# Nanobody design against a DUF1844 domain-containing protein

The target is a DUF1844 domain-containing protein from Pseudomonadota, possibly a single domain of it.

Target sequence: MPEIESGTRARIAKFLPKALESAIASYQLFSEQNPEQNSVEFKKHQDACKVGIAHIELLVKLAKRTTSTDAKSDNKRSEKEILGLMETAQEEIEGYKNMAGI

Starting nanobody (VHH), numbered sequentially along the chain: QVQLQESGGGLVQAGGSLRLSCAASGNTDGITIMGWYRQAPGKERELVAGITNDGNTKYADSVKGRFTISRDNAKNTVYLQMNSLKPEDTAVYYCAVRLGYDSIFSGEFDYWGQGTQVTVSS

Predicted starting complex, target first:
């Protein structure tokens, strides 16, 4: 897989904080579970959570590939923001997996 | 600290409409989700609608197509337009906000309003 061109990598790193924030907040909202759901509503809720977690996992994988292991990046503030959001994302992923038994 | 002020509740006939407002004040910079919950007598509190900073929305199945959540980020205010009201919508409605991106396994909604009564007569 690709050595992403440095200009393209910089543009992706610029948008990643927003994408991660949106995915995390959306998952948190959609993971809210109302009491007394029937079996159809419960299935829909579980499917939405699964999709939301998969989306977060994909963004974390992308973030790992675009955050530099090299400290020479001009986007240090953006990279610090991404790393903080990745930490939150990992907590959501781990919490979901524990609750789901996986 | 965040303070929440709800308004717009009241008594309305079935088929009517109401618009709820909730203004957030104080340390509002970290609000990531705003939402409306309701609690009818003898029932547990349930999410009616929620909205993220970037406009993603969720609705309870029972209100889809009738209720619309929106927000004005400049005013830190969330609205709930309630159309085609039914007696089953009678409840105390609470505004709630979540701060930051802490995991749902380490926290829930952080601040709650005092509630506003909505009563739908048949």
């Amino acid at each position: 897989m690709p050595e992403i061109e440095s200009g393209t990598r910089a543009r992706i790193a610029k948008f990643l904080p927003k994408a991660l924030e949106s995915a995390i907040a959306s998952y948190q909202l959609f993971s809210e579970q109302n009491p007394e759901q029937n079996s159809v509503e419960f299935k829909k809720h579980q499917d939405a959570c699964k999709v939301g977690i998969a989306h977060i996992e994909l963004l974390v994988k992308l973030a790992k590939r675009t955050t530099s292991t090299d400290a020479k990046s001009d986007n240090k503030r953006s990279e610090k923001e991404i790393l903080g959001l990745m930490e939150t994302a990992q907590e959501e992923i781990e919490g979901y997996k524990n609750m789901a038994g996986i | 600290q965040v303070q929440l002020q709800e308004s717009g509740g009241g008594l309305v006939q079935a088929g009517g409409s109401l618009r709820l407002s909730c203004a957030a004040s104080g340390n509002t910079d970290g609000i990531t989700i705003m939402g409306w919950y309701r609690q009818a007598p003898g029932k547990e509190r349930e999410l009616v609608a929620g909205i993220t900073n970037d406009g993603n929305t969720k609705y309870a199945d029972s209100v889809k197509g009738r209720f619309t959540i929106s927000r004005d980020n400049a005013k830190n205010t969330v609205y709930l337009q309630m159309n085609s009201l039914k007696p089953e919508d009678t409840a105390v409605y609470y505004c709630a906000v979540r701060l930051g991106y802490d995991s749902i396994f380490s926290g829930e909604f952080d601040y709650w309003g005092q509630g506003t009564q909505v009563t739908v007569s048949s």

All structures and binding effects here are model predictions, and experiments might show something different.

## 1. K58A and R98I

Carrying K58A and R98I, the binder is predicted to bind far worse than the parent, meaning the best design so far, here the starting nanobody. In the parent, K58 in CDR2 lies against target L29 and F30 and hydrogen bonds to the backbone of target F30 and E32. R98 in CDR3 hydrogen bonds to target Q28. Neither alanine nor isoleucine has a side chain that can donate such bonds, which may explain why the variant cannot be placed reliably on the target. The parent is kept.

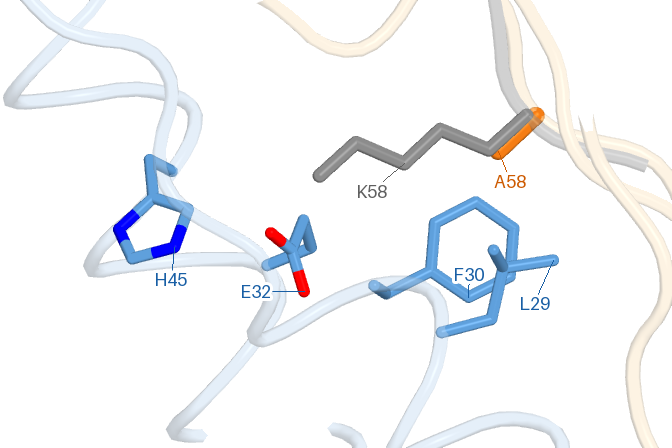
K58A near target L29, F30, E32 and H45, with the variant overlaid on the parent's pose; the old side chain is gray, the new one orange and target residues blue. Here and below, any dashes link polar atoms that lie close in one sampled model; some don't hold up in repeat predictions, and the text doesn't count them.

## 2. R98S and S103G

The variant with R98S and S103G scores as strongly detrimental to predicted binding. Both substitutions shorten polar CDR3 side chains. Serine probably cannot span the distance R98 covers to target Q28, and glycine lacks the hydroxyl S103 offers for its hydrogen bond to target E92. The binding mode becomes uncertain, and either change could be responsible. Neither is retained.

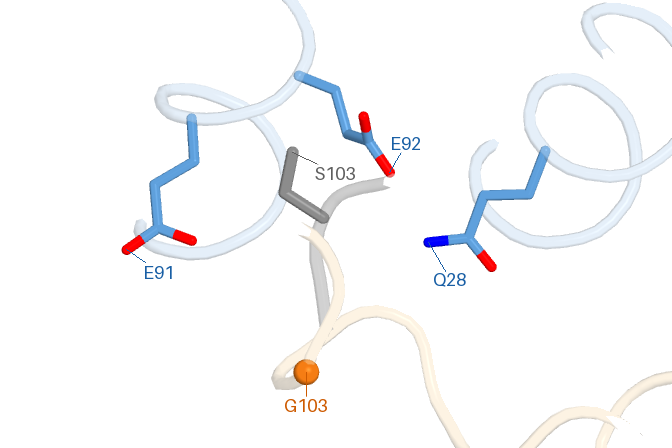
S103G beside target Q28, E91 and E92, overlaid on the parent's pose.

## 3. N56R, R98I and F105S

When N56R, R98I and F105S are introduced into the parent, predicted binding declines sharply. N56 in CDR2 only grazes target S22, S26 and L29, and arginine brings length and charge there. R98I again removes the side chain that bonds to target Q28. F105S strips CDR3 of a ring that rests on target G95, Y96 and M99, plausibly giving up nonpolar contact. No dependable pose emerges to separate these effects, and the parent stands.

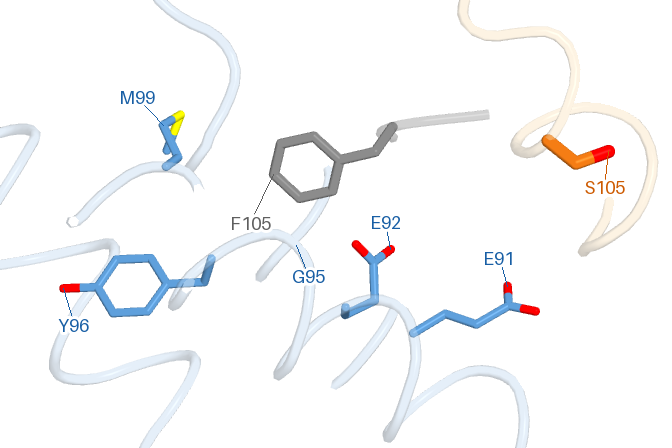
F105S near target E92, G95, Y96 and M99, overlaid on the parent's pose.

## 4. I33V and N56R

With I33V and N56R, the binder is expected to bind far worse than the parent. I33 in CDR1 sits against target Q28 and L29, and valine, one carbon smaller, may fill that space less well. Arginine at binder position 56 may be too large for its place beside the target helix. Both explanations are tentative because the variant's placement is unresolved. The pair is dropped.

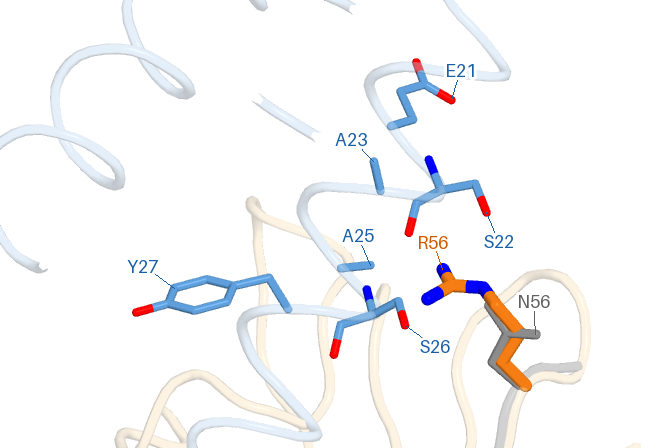
N56R along target E21, S22, A25 and S26, overlaid on the parent's pose.

## 5. T57K and S103A

The computed verdict on T57K with S103A is strongly detrimental, and the parent is unchanged. T57 in CDR2 has only marginal contact with target L29 and F30, a nonpolar pair with little to offer a lysine's charge. Alanine at binder position 103 stays small but lacks the hydroxyl for target E92. The variant has no reliable pose, as with S103G. This suggests the hydroxyl matters, although both tests include another substitution.

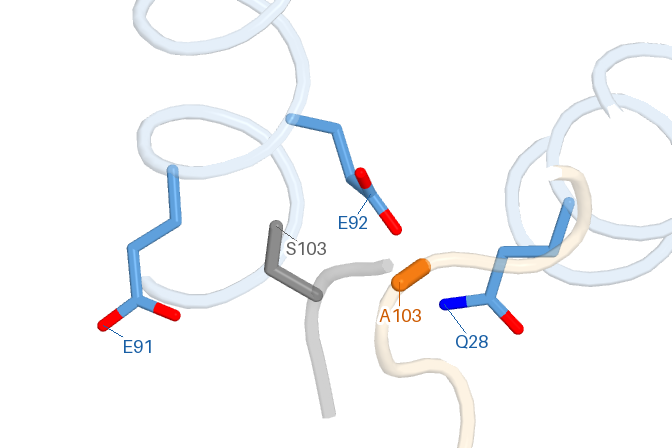
S103A near target Q28, E91 and E92, overlaid on the parent's pose.

## 6. D102T and F105Y

When D102T and F105Y enter CDR3, modelled binding improves. Y105 keeps the ring contacts with target G95, Y96 and M99, adds contact with target E92, and hydrogen bonds to target Y27. Tyrosine seems to suit a patch that is largely nonpolar but has a polar partner within reach. T102 preserves the backbone hydrogen bond to target Q28 while removing a negative charge, which may help against a glutamate-rich surface.

Elsewhere, binder T32 meets target E21, binder S103 meets target E91, and the backbone of binder Y101 bonds to target T88. Framework E44, E46 and L47 lose their contacts with the target loop at N34 and P35. The gain belongs to the pair, and this variant becomes the parent.

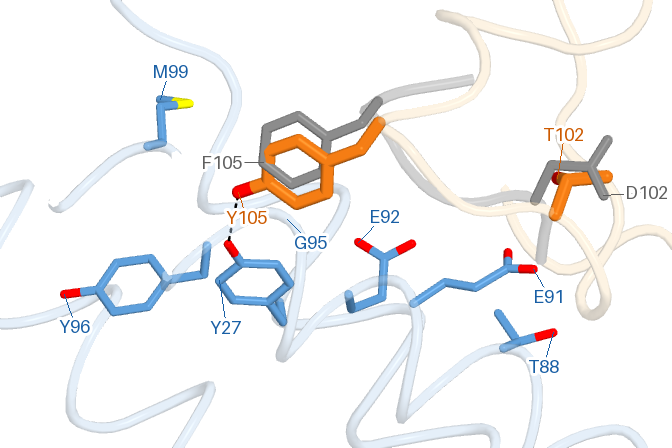
F105Y and D102T with target Y27, T88, E92, G95, Y96 and M99.

## 7. K58A, T102E and Y105R

Carrying K58A, T102E and Y105R, the binder is predicted to bind worse than the parent. A58 touches target L29, F30 and Q33 but loses the lysine's hydrogen bonds to the target backbone. E102 restores a negative charge and holds no stable contact, giving up the bond to target Q28. R105 still bonds to target Y27 and forms a salt bridge with target E92, but loses the ring's contacts with target G95, Y96 and M99.

Binder Y59 and D61 gain contacts with target Q33 and E36, while binder T32, Y101 and I104 lose interactions with target E21, T88 and E92, respectively. The new contacts apparently do not repay the losses, and the parent stays.

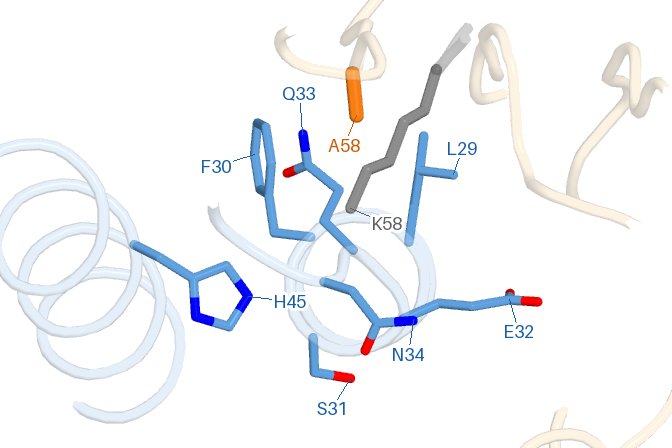
K58A beside target L29, F30, E32 and Q33.

## 8. G50M and T52Y

The G50M and T52Y variant is judged strongly detrimental in the prediction. Both CDR2 positions face target L29: G50 brushes it, and T52 rests on it and on target A25. Methionine and tyrosine add considerable bulk where the binder already lies close to the helix. Crowding is a reasonable inference, though the model settles on no trustworthy pose. Both substitutions are discarded.

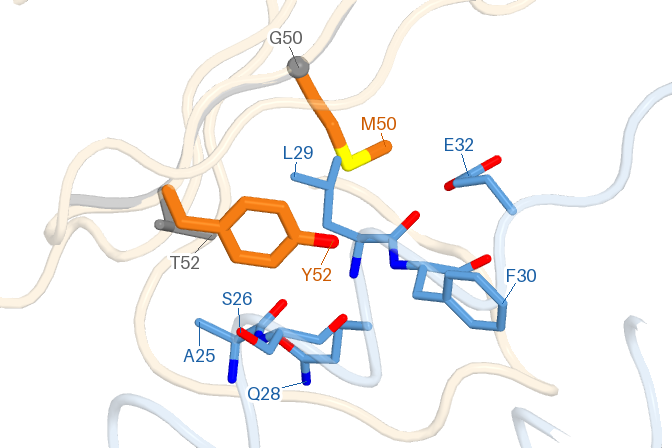
T52Y and G50M near target A25, S26, Q28 and L29, overlaid on the parent's pose.

## 9. G50L, I104V and Y105F

When the parent takes G50L, I104V and Y105F, predicted binding falls steeply and the pose becomes uncertain. Leucine again puts bulk at binder position 50, next to target L29. I104V trims a CDR3 side chain that contacts target Q28, and Y105F removes the hydroxyl that bonds to target Y27. Phenylalanine is compatible with a defined pose in the starting design, so suspicion falls more on the other changes or the combination. The parent is retained.

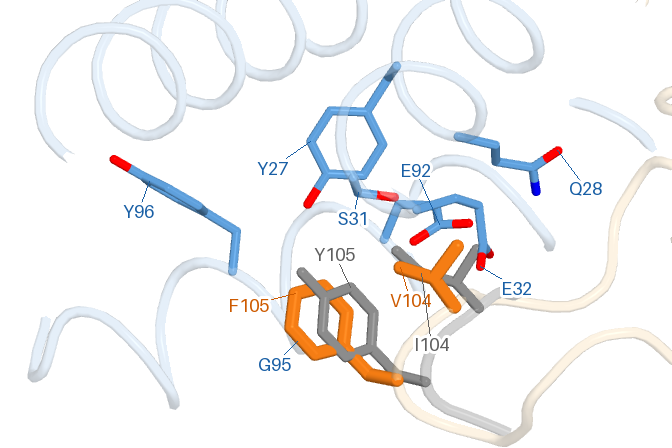
Y105F and I104V among target Y27, Q28, E92, G95 and Y96.

## 10. T52S, Y101F and Y105R

Bearing T52S, Y101F and Y105R, the binder is expected to bind far worse than the parent. T52S removes a methyl group beside target A25 and L29. Y101 in CDR3 contacts target L85 and bonds to target T88 through its backbone, both of which phenylalanine could in principle preserve. Y105R again sacrifices the aromatic ring. This variant has no dependable placement, whereas variant 7 keeps one with R105, so the arginine alone may not explain the result. Nothing is carried forward.

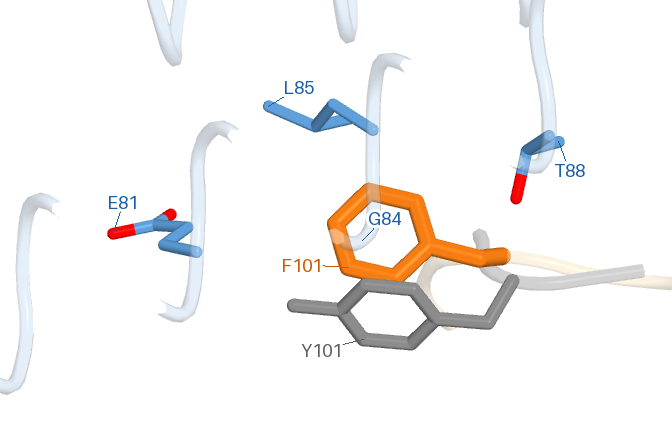
Y101F near target E81, G84, L85 and T88.

## 11. N56Q and G100L

The variant with N56Q and G100L scores as beneficial for predicted binding. In this parent, N56 hydrogen bonds to target S26. The longer Q56 keeps that bond, sits more closely against S26 and also reaches target S22, so a neutral amide appears well matched to these serines. G100 in CDR3 only skims target L85 and T88, whereas L100 lies against target E21 and L85, probably filling open space.

The backbone bond from binder Y101 to target T88 is lost, and binder D61 approaches the like-charged target E41. Despite these apparent costs, the pair is adopted into the parent.

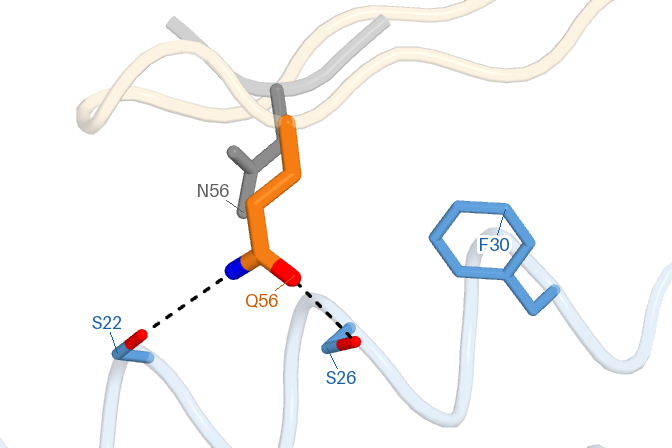
N56Q with target S22, S26 and F30.

## 12. I51V, D54L and I104K

When I51V, D54L and I104K are introduced, computed binding declines sharply. V51 in CDR2 grazes target L29 just as isoleucine does. L54 still touches target S22 but cannot keep the aspartate's hydrogen bond. K104 retains contact with target Y27 and the backbone bond to target E92, and gains a bond to target S31, but leaves target Q28.

Binder Q56 also loses its bond to target S22, and binder T32 loses contact with target E21. Disrupted bonding around target S22 and poorer packing at Q28 are both plausible causes. The parent remains.

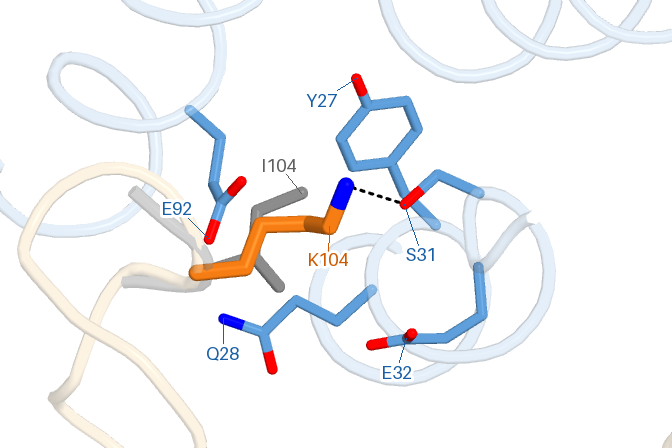
I104K among target Y27, Q28, S31 and E92.

## 13. G30S, N53R and F109Y

Carrying G30S, N53R and F109Y, the binder is predicted to bind better than the parent. In CDR2, the hydrogen bond from N53 to target E21 becomes a salt bridge from R53, pairing opposite charges. Position 30 in CDR1 makes no lasting target contact before or after, and position 109 in CDR3 goes from none to a faint touch on target E32. The salt bridge is the most evident explanation, but it is not tested alone. All three substitutions pass into the new parent.

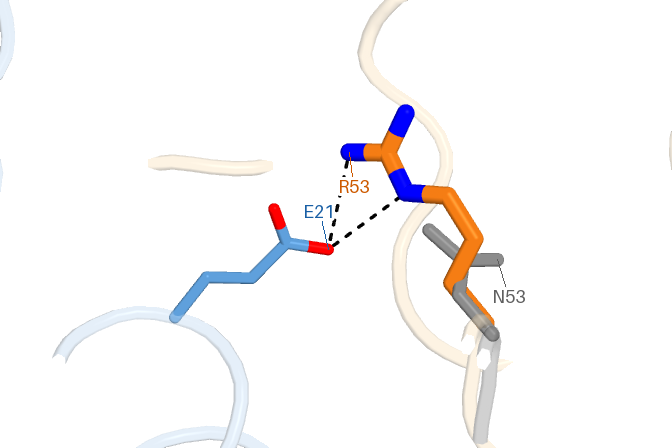
N53R with target E21.

## 14. S103D and Y105I

The prediction rates S103D with Y105I as strongly detrimental. S103 contacts target E91 and hydrogen bonds to target E92, so aspartate there probably meets charge repulsion. Isoleucine lacks the hydroxyl and flat ring that Y105 presents to target Y27, E92 and G95. Neither new residue holds a steady contact.

The loss spreads along CDR3: T102 gives up its bond to target Q28, and I104 leaves target Y27 and Q28. Binder R98 gains a salt bridge with target E92, evidently too little to compensate. The parent is kept.

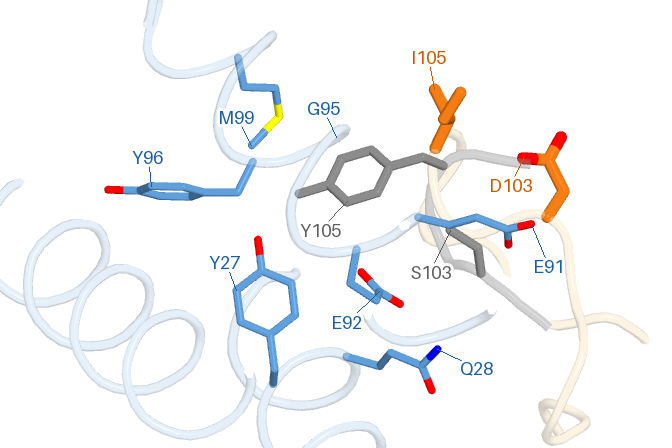
Y105I and S103D near target Y27, Q28, E91, E92 and G95.

## 15. T52Y and L100F

When T52Y and L100F are made in the parent, predicted binding drops steeply. Large rings replace the threonine against target A25 and L29 and the leucine against target E21 and L85. Either could overfill its site, and the variant cannot be positioned with confidence. T52Y also appears in the similarly poor variant 8, so L100F cannot be judged separately. Neither is adopted.

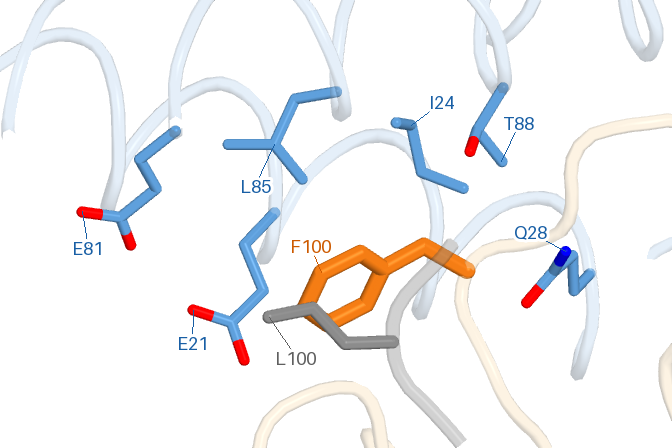
L100F among target E21, I24, Q28, L85 and T88.

## 16. R98E and S103A

With R98E and S103A, the binder is expected to bind far worse than the parent, which stays in place. R98 now rests against target Q28 without its earlier hydrogen bond. Glutamate reverses its charge in a loop that approaches target E91 and E92, which may be repulsive. S103A again removes the hydroxyl for target E92. The pose is unresolved, leaving both explanations open.

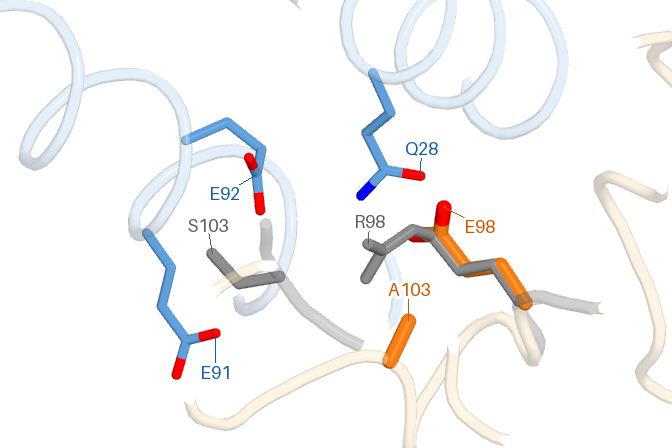
S103A and R98E near target Q28, E91 and E92, overlaid on the parent's pose.

## The resulting design

Variant 13 is the best overall, combining G30S, N53R, N56Q, G100L, D102T, F105Y and F109Y. It is predicted to bind far better than the starting nanobody, and its interface is modelled with confidence.

Final sequence: QVQLQESGGGLVQAGGSLRLSCAASGNTDSITIMGWYRQAPGKERELVAGITRDGQTKYADSVKGRFTISRDNAKNTVYLQMNSLKPEDTAVYYCAVRLLYTSIYSGEYDYWGQGTQVTVSS

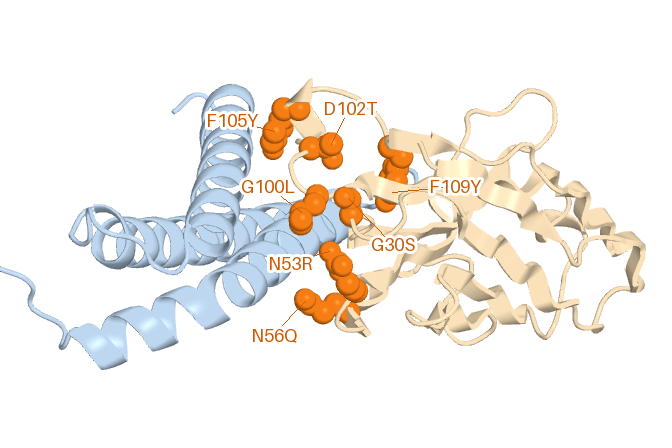
The final complex, with the target pale blue, the binder pale orange and side chains that differ from the start shown as orange spheres.

## What the predictions favor against this target

The predictions favor a binder that covers two helical stretches of the target, E21 to F30 and G84 to G95, along with loop residue E32. Every variant changes several positions, so individual preferences are inferences.

On the first stretch, they favor a positive side chain at binder position 53 for target E21, and hydrogen-bonding D54 and Q56 for target S22 and S26. Binder I33 and T52 supply moderately sized cover for target A25 and L29, with glycine retained at position 50. The long donor K58 reaches the backbone of target F30 and E32, while framework Y37 and L47 also engage E32.

In CDR3, the favored arrangement places R98, neutral T102 and nonpolar I104 around target Q28, and L100 and Y101 against target L85. Target E92 takes hydrogen bonds from the small polar S103 and the backbone of I104. Y105 offers a ring to target G95 and a hydroxyl to target Y27.

The predictions argue against bulky residues at binder positions 50 and 52, arginine at 56, and acidic residues at 98, 102 or 103. They also disfavor replacing R98 or S103, removing the hydrogen-bonding groups at 54 and 58, and losing the ring at 105. A new salt bridge or hydrogen bond does not appear to be enough when established contacts are given up for it.